# Reshaping a minibinder against a Zixibacteria toxin

The surface this binder covers is a mostly helical, strongly acidic face of a toxin from a candidate division Zixibacteria bacterium, with a few aromatic rings among the carboxylates and a short strand at one edge. The 94-residue minibinder lays its second helix across it.

Target: MGYKLSQKSEKDFEDIYEYTHKNFGEKQADKYTDSLEECFSLLSETPTLGRHIDDIKKGFLRHEHQEHVIFYQIKLFSKNKDIFIVRILHGSMEPKRHL

Starting binder: DDIVVFDFGDDDDDDDIIVDFEGFTPEQAQKLKKTIQAFKKLIKKIKKLIKKAKKKKPKKLLKAMLRRTKRRLYMRVIFKQRRLRRAQRRQQQQ

Backbone model:
Amino acid sequence: MGYKLSQKSEKDFEDIYEYTHKNFGEKQADKYTDSLEECFSLLSETPTLGRHIDDIKKGFLRHEHQEHVIFYQIKLFSKNKDIFIVRILHGSMEPKRHL
Amino acid sequence: DDIVVFDFGDDDDDDDIIVDFEGFTPEQAQKLKKTIQAFKKLIKKIKKLIKKAKKKKPKKLLKAMLRRTKRRLYMRVIFKQRRLRRAQRRQQQQ
């Protein structure tokens, strides 16, 4: 089981890197976004770590990672079940902006 | 030319990086190209180690390292391009 990012979550990831780099430097930006990638990998191994939010959007899960909340689905891509990262939102902005 | 494709030497869909150097000074472009070349060498080395790995756990760790390394390269490229576009917009507003 692996993971893939949606177009919107790719942009979310880029925005997070840019914000972190601007405010805390390259080393911290690399470190934090590495931790996000590790978190995606962890979720791909154990998707039930996330909380179901079916009342907001059917089939969606959420998981908190440091300053952000990762929204994802479990999807079948080709022959394998993968998690599909839908959005990566700052905790202070969720959920009123995206759900 | 301004658009350069950095090929990682295999046919998989996820590897190439395309950089538009329009607006970079020669010094900025050379520095970024050196960074990309360094990442290219590292990525090729990690790919070779993955092919040689016989045990599942070390192979999985190497694959995770590869994915993070490609992501870090992407982020560094995107960051430099966005900073340049912002600087250009400020000049146009003056």

All structures and binding effects here come from computation rather than measurement. Each swap is made in the binder, and each variant is built on and compared with the running best.

## 1. F79Y

Binder Phe79, on helix 2, rests against target Tyr17, Glu18 and His21. The F79Y variant is predicted to bind better and becomes the running best.

Tyr79 keeps those contacts and adds a hydrogen bond to target His21. The likely benefit is a hydroxyl that finds a polar partner without sacrificing the ring's packing.

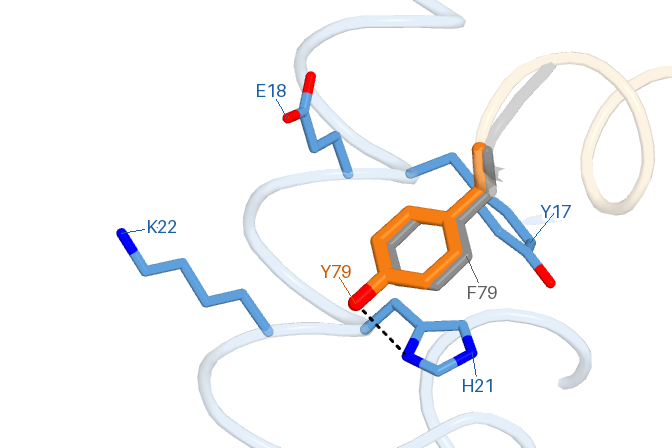
F79Y beside target Tyr17, Glu18, His21 and Lys22, with the old side chain gray, the new one orange and target residues blue. In every panel, a dashed line is a polar contact in that particular model; a bond that most other predictions lack is treated as absent in the text.

## 2. R67M, R68K, Y79N

On helix 2, Arg67 hydrogen-bonds to target Tyr3, Arg68 lies against target Asp34 and Glu37, and Tyr79 holds the site just described. In the model, these swaps appear to compromise binding severely.

The binder can no longer be placed reliably, so there are no new contacts to read. Losing a ring and two long arginines could explain this, but no single swap can be blamed.

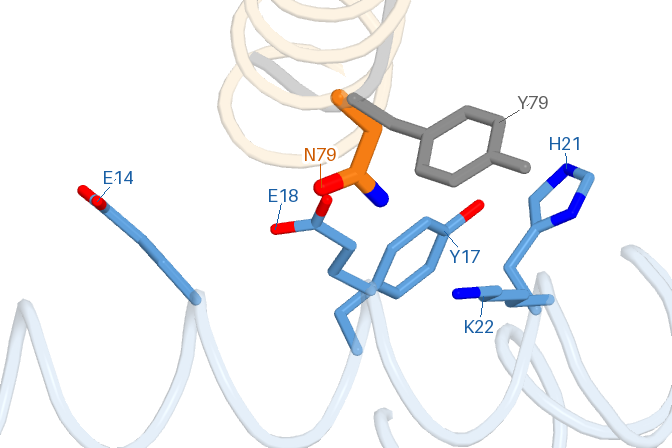
Y79N laid onto the earlier design's pose, near target Tyr17, Glu18 and His21.

## 3. A64Q

Binder Ala64, on helix 2, has no lasting target contact. The computed call on A64Q: about the same, so it is not kept.

Gln64 only grazes target Ser41 and Glu45, apparently too lightly to matter.

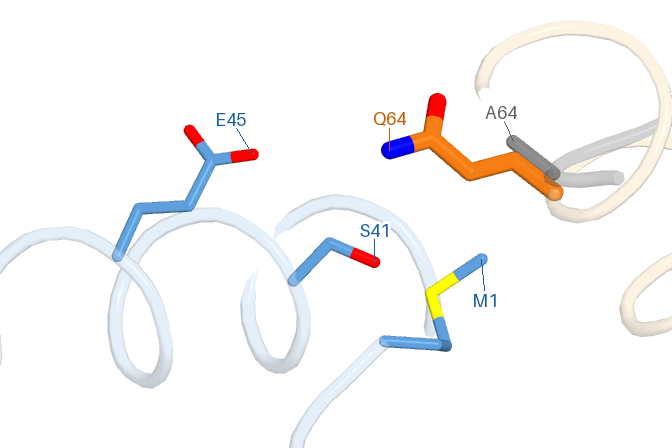
A64Q with target Met1, Ser41 and Glu45.

## 4. K60N, R71K, R82N

All three old residues form salt bridges from helix 2: Lys60 to target Glu45, Arg71 to target Glu10 and Glu37, and Arg82 to target Glu14, Asp15 and Glu18. Against the running best, this variant ranks far lower for predicted binding.

Asn60 loses touch, Asn82 merely brushes target Glu18, and of those bridges only the one from Lys71 to target Glu10 survives. Stripping so much charge pairing from an acidic face is the likely cost.

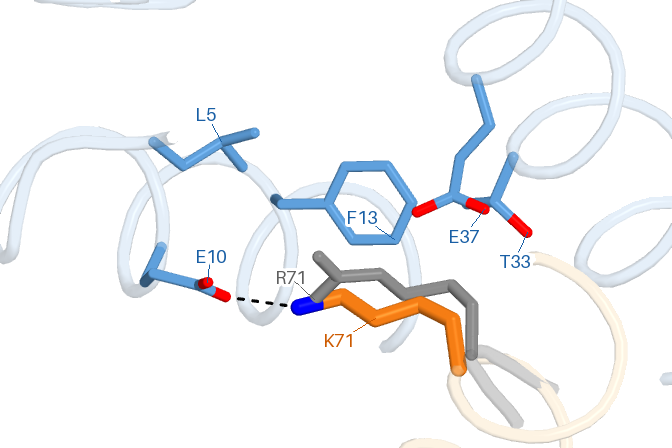
R71K among target Leu5, Glu10, Phe13, Thr33 and Glu37.

## 5. K31A, A64Q, Y74K

Binder Lys31, on helix 1, and Ala64 have no regular target partner, while Tyr74 on helix 2 touches and hydrogen-bonds to target Glu14. This variant is predicted to bind better, and all three swaps join the running best.

Lys74 forms a salt bridge with target Glu10, Gln64 now hydrogen-bonds to target Glu45, and Ala31 stays out of contact. The new charge pair is a plausible contributor, since A64Q alone changes little, but the gain belongs to the set.

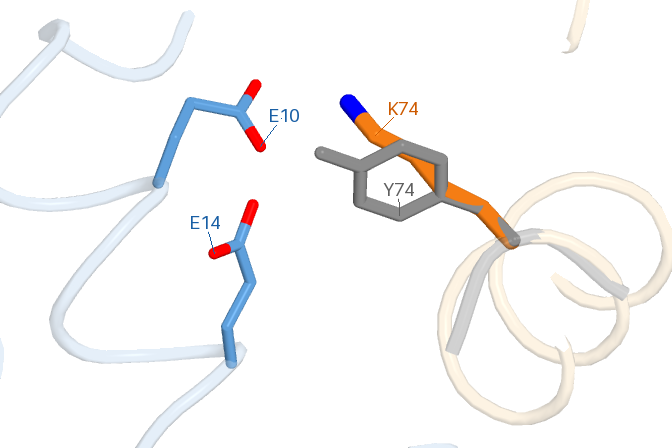
Y74K beside target Glu10 and Glu14.

## 6. M75A

Binder Met75, on helix 2, nestles against target Phe13, Glu14 and Tyr17. By the calculation, M75A appears to compromise binding badly.

Ala75 reaches only target Tyr17, and binder Arg72 loses its bridge to target Asp30. Methionine's long, flexible side chain suits aromatic surfaces, and a methyl group probably leaves this patch underfilled.

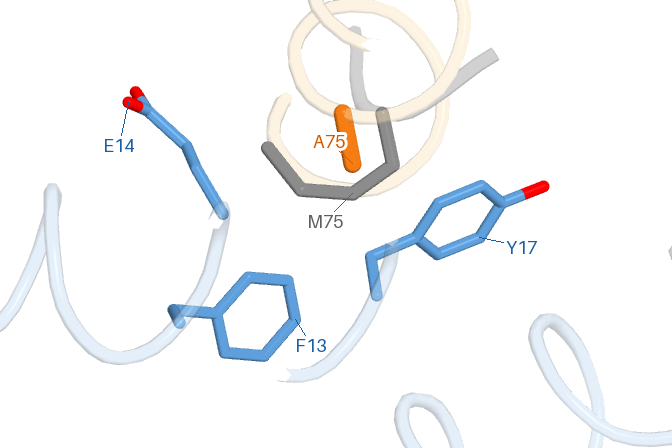
M75A facing target Phe13, Glu14 and Tyr17.

## 7. R72K

Binder Arg72, on helix 2, bridges to both Asp30 and Asp34 of the target. The predicted call on R72K: worse.

Lys72 still touches target Asp30 but pairs only with Asp34. The charge is unchanged, so shape probably matters: arginine's broad guanidinium spans neighboring carboxylates more easily than lysine's amine.

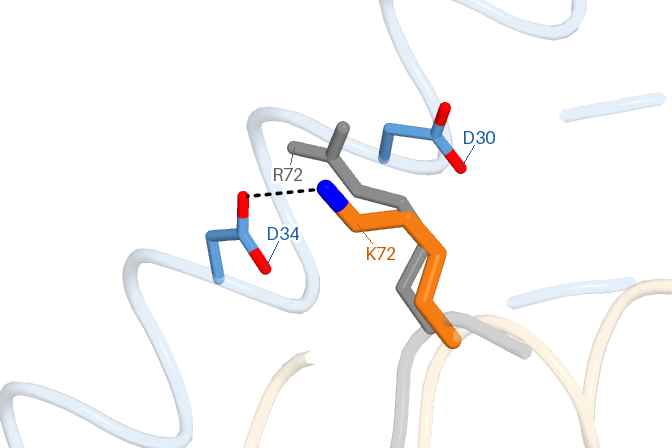
R72K with target Asp30 and Asp34.

## 8. E27A, R72K, Q81F

Binder Glu27 (helix 1) and Gln81 (helix 2) lie outside the interface, while Arg72 holds the target's aspartate pair. Compared with the running best, this variant ranks far lower for modelled binding.

Lys72 again lacks the bridge to target Asp30, and binder Arg68 slips off target Asp34. Neither Ala27 nor Phe81 engages the target, so the contacts do not clearly explain why the drop exceeds that of R72K alone.

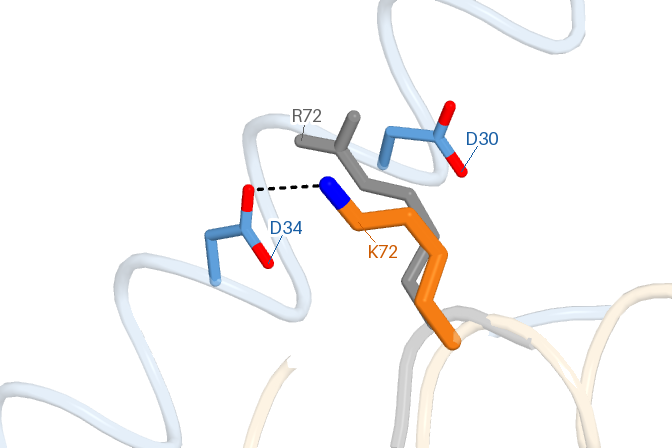
The R72K swap opposite target Asp30 and Asp34.

## 9. D20N

Asp20 sits on the binder's second strand, clear of the target. The D20N variant is expected to bind about equally and is set aside.

Asn20 finds no partner either, so removing this distant negative charge seems to offer little.

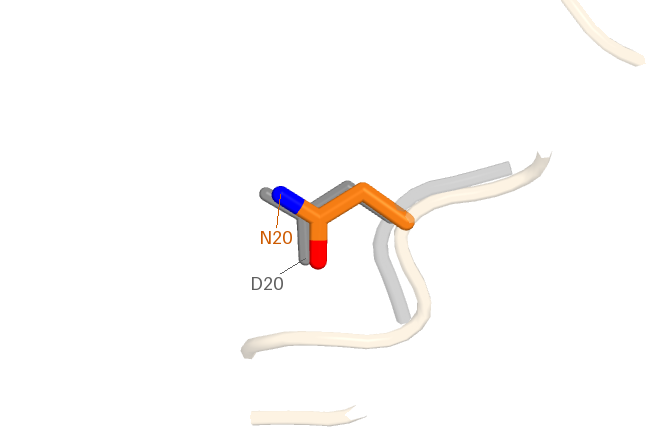
D20N, with no target residue close enough to draw.

## 10. K70R, R72K, M75A

Binder Lys70, on helix 2, has no stable contact, Arg72 pairs with the target aspartates, and Met75 covers the target's aromatic patch. In the model, the combination appears to weaken binding.

Arg70 remains unengaged and Ala75 touches only target Tyr17. Lys72 manages both aspartate bridges here, so lysine can make them, but binder Lys60 loses target Glu45. Lost packing probably contributes, though it is unclear why the penalty is milder than for M75A alone.

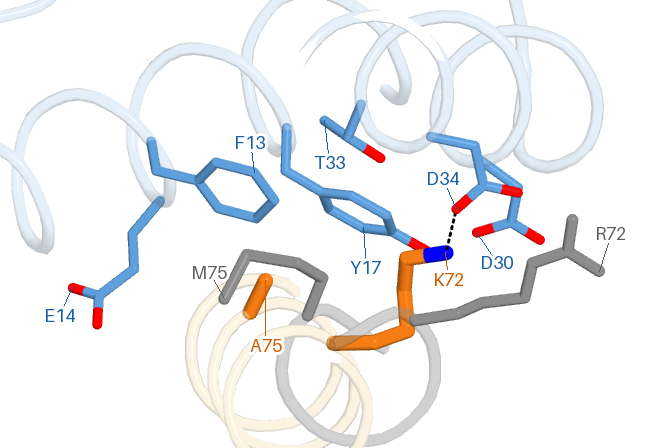
R72K and M75A near target Phe13, Tyr17, Asp30 and Asp34.

## 11. I46V, R72K, Q91R

Binder Ile46 (helix 1) and Gln91 (late in helix 2) are off the interface, while Arg72 bridges target Asp30 and Asp34. The computed call: worse.

Val46 and Arg91 gain no partners, and Lys72 pairs only with target Asp34. The result resembles R72K alone, suggesting that positive charge added elsewhere does not replace a well-placed bridge.

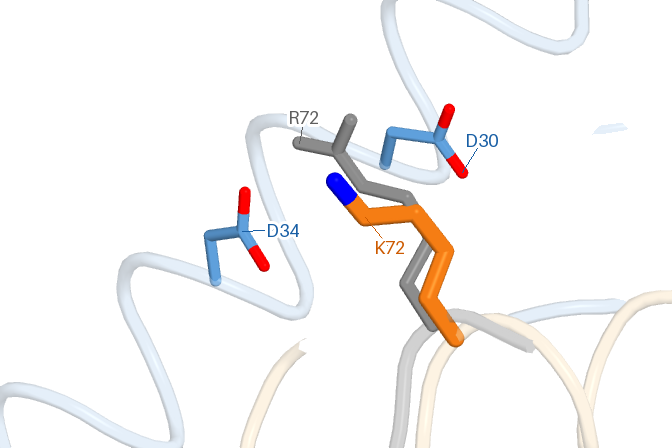
R72K next to target Asp30 and Asp34.

## 12. I78Y, Y79H, R83F

On helix 2, Ile78 leans on target Glu14, Tyr79 hydrogen-bonds to target His21, and Arg83 sits near the like charge of target Lys22. Benchmarked against the running best, this variant ranks far lower for predicted binding.

Tyr78 still touches target Glu14, His79 hydrogen-bonds to target Glu18 instead of His21, and Phe83 has no partner. Binder Arg82 also loses its bridges to target Glu14 and Glu18, which may outweigh any relief from repulsion.

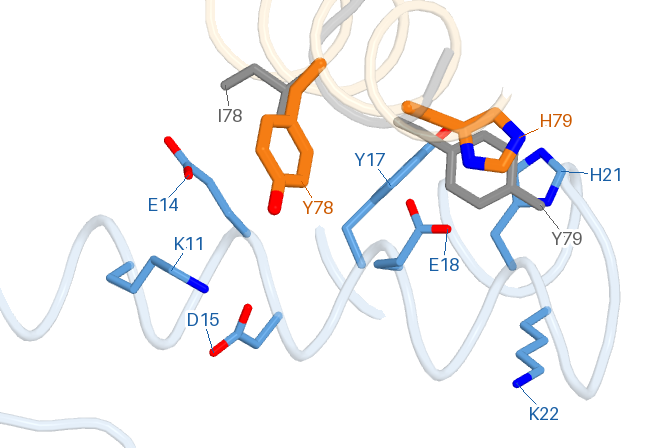
Y79H and I78Y with target Glu14, Tyr17, Glu18 and His21.

## 13. Q64D, R68Q, R82Y

Binder Gln64 hydrogen-bonds to target Glu45, Arg68 lies along target Asp34, Glu37 and Glu38, and Arg82 bridges target Glu14, Asp15 and Glu18. As computed, these swaps appear to compromise binding severely.

No dependable binding geometry emerges. Each swap makes the binder more negative opposite target carboxylates, so poorer charge matching is a reasonable guess.

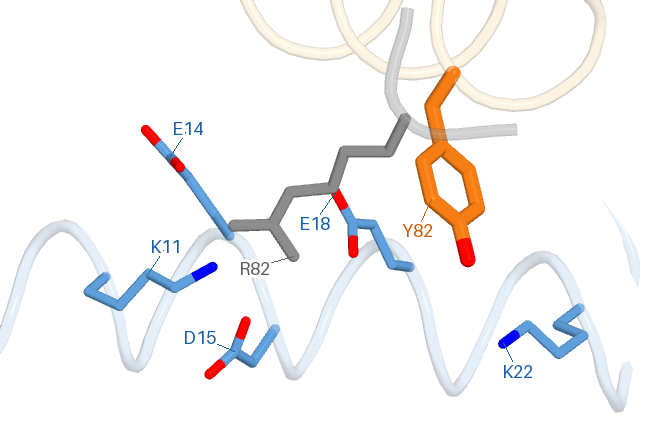
R82Y near target Lys11, Glu14, Asp15 and Glu18.

## 14. L61K

Binder Leu61 is on helix 2 but makes no consistent target contact. The predicted call on L61K: no real difference, so leucine stays.

Lys61 is likewise unpaired. Even on the binding helix, extra charge seems to need a partner.

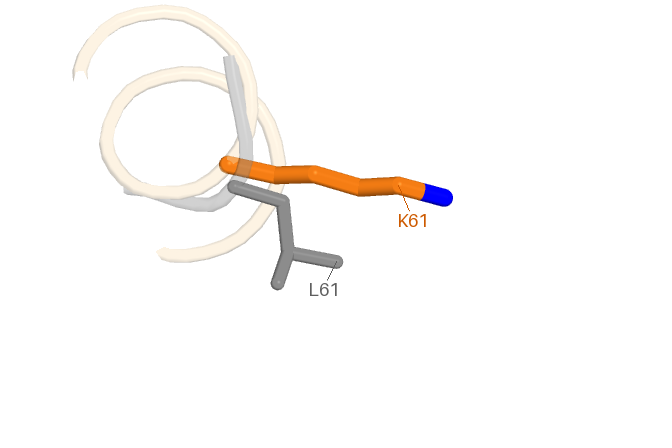
L61K, with no target residue near enough to show.

## 15. R72K, M75A, Y79F

Binder Arg72 holds the target aspartates, Met75 covers target Phe13, Glu14 and Tyr17, and Tyr79 bonds to target His21. This variant is predicted to bind worse.

Lys72 bridges only to target Asp34, Ala75 retains only target Tyr17, and Phe79 keeps its packing without the hydrogen bond. Each loss fits the single-swap comparisons, but the penalties do not simply add, since M75A alone fares worse.

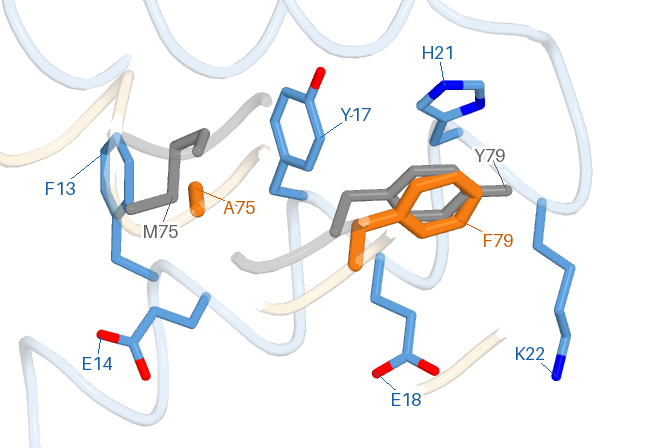
Y79F and M75A facing target Phe13, Tyr17, Glu18 and His21.

## 16. I43V

Binder Ile43 lies on helix 1, away from the target. Against the running best, I43V ranks about equally for predicted binding and is not adopted.

Val43 also makes no contact, and trimming a carbon here seems tolerated.

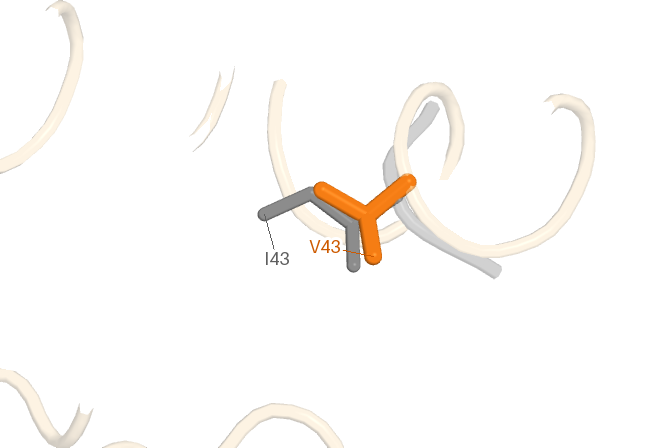
I43V, with no target residue within drawing range.

## What the predictions favor

The overall best is variant 5, carrying K31A, A64Q, Y74K and F79Y. It is predicted to bind far better than the start, with a confidently modelled interface.

Final binder: DDIVVFDFGDDDDDDDIIVDFEGFTPEQAQALKKTIQAFKKLIKKIKKLIKKAKKKKPKKLLKQMLRRTKRRLKMRVIYKQRRLRRAQRRQQQQ

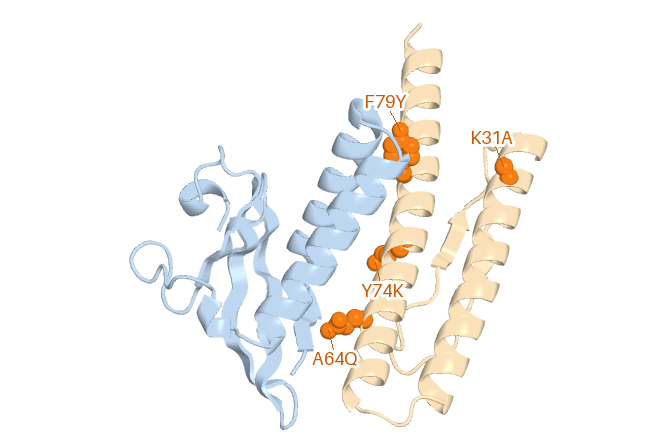
The final complex, with the target pale blue, the binder pale orange and side chains that differ from the start as orange spheres.

The predictions favor a positively charged helix with a small, well-filled nonpolar center. The clearest evidence comes from single swaps in the binder: methionine over alanine at 75 against target Phe13 and Tyr17, tyrosine over phenylalanine at 79 to reach target His21, and arginine over lysine at 72 for target Asp30 and Asp34.

Around that center, binder Lys60, Arg71, Lys74 and Arg82 pair with target carboxylates, Arg68 lies along acidic side chains, and Gln64 and Arg67 supply hydrogen bonds, though support for these comes from grouped swaps. Binder Arg76 and Arg86 also form salt bridges but are untested.

To follow the predictions, avoid shrinking the central side chains or stripping positive charge where it faces the target's acids, and expect little from adding charge that has nothing to pair with.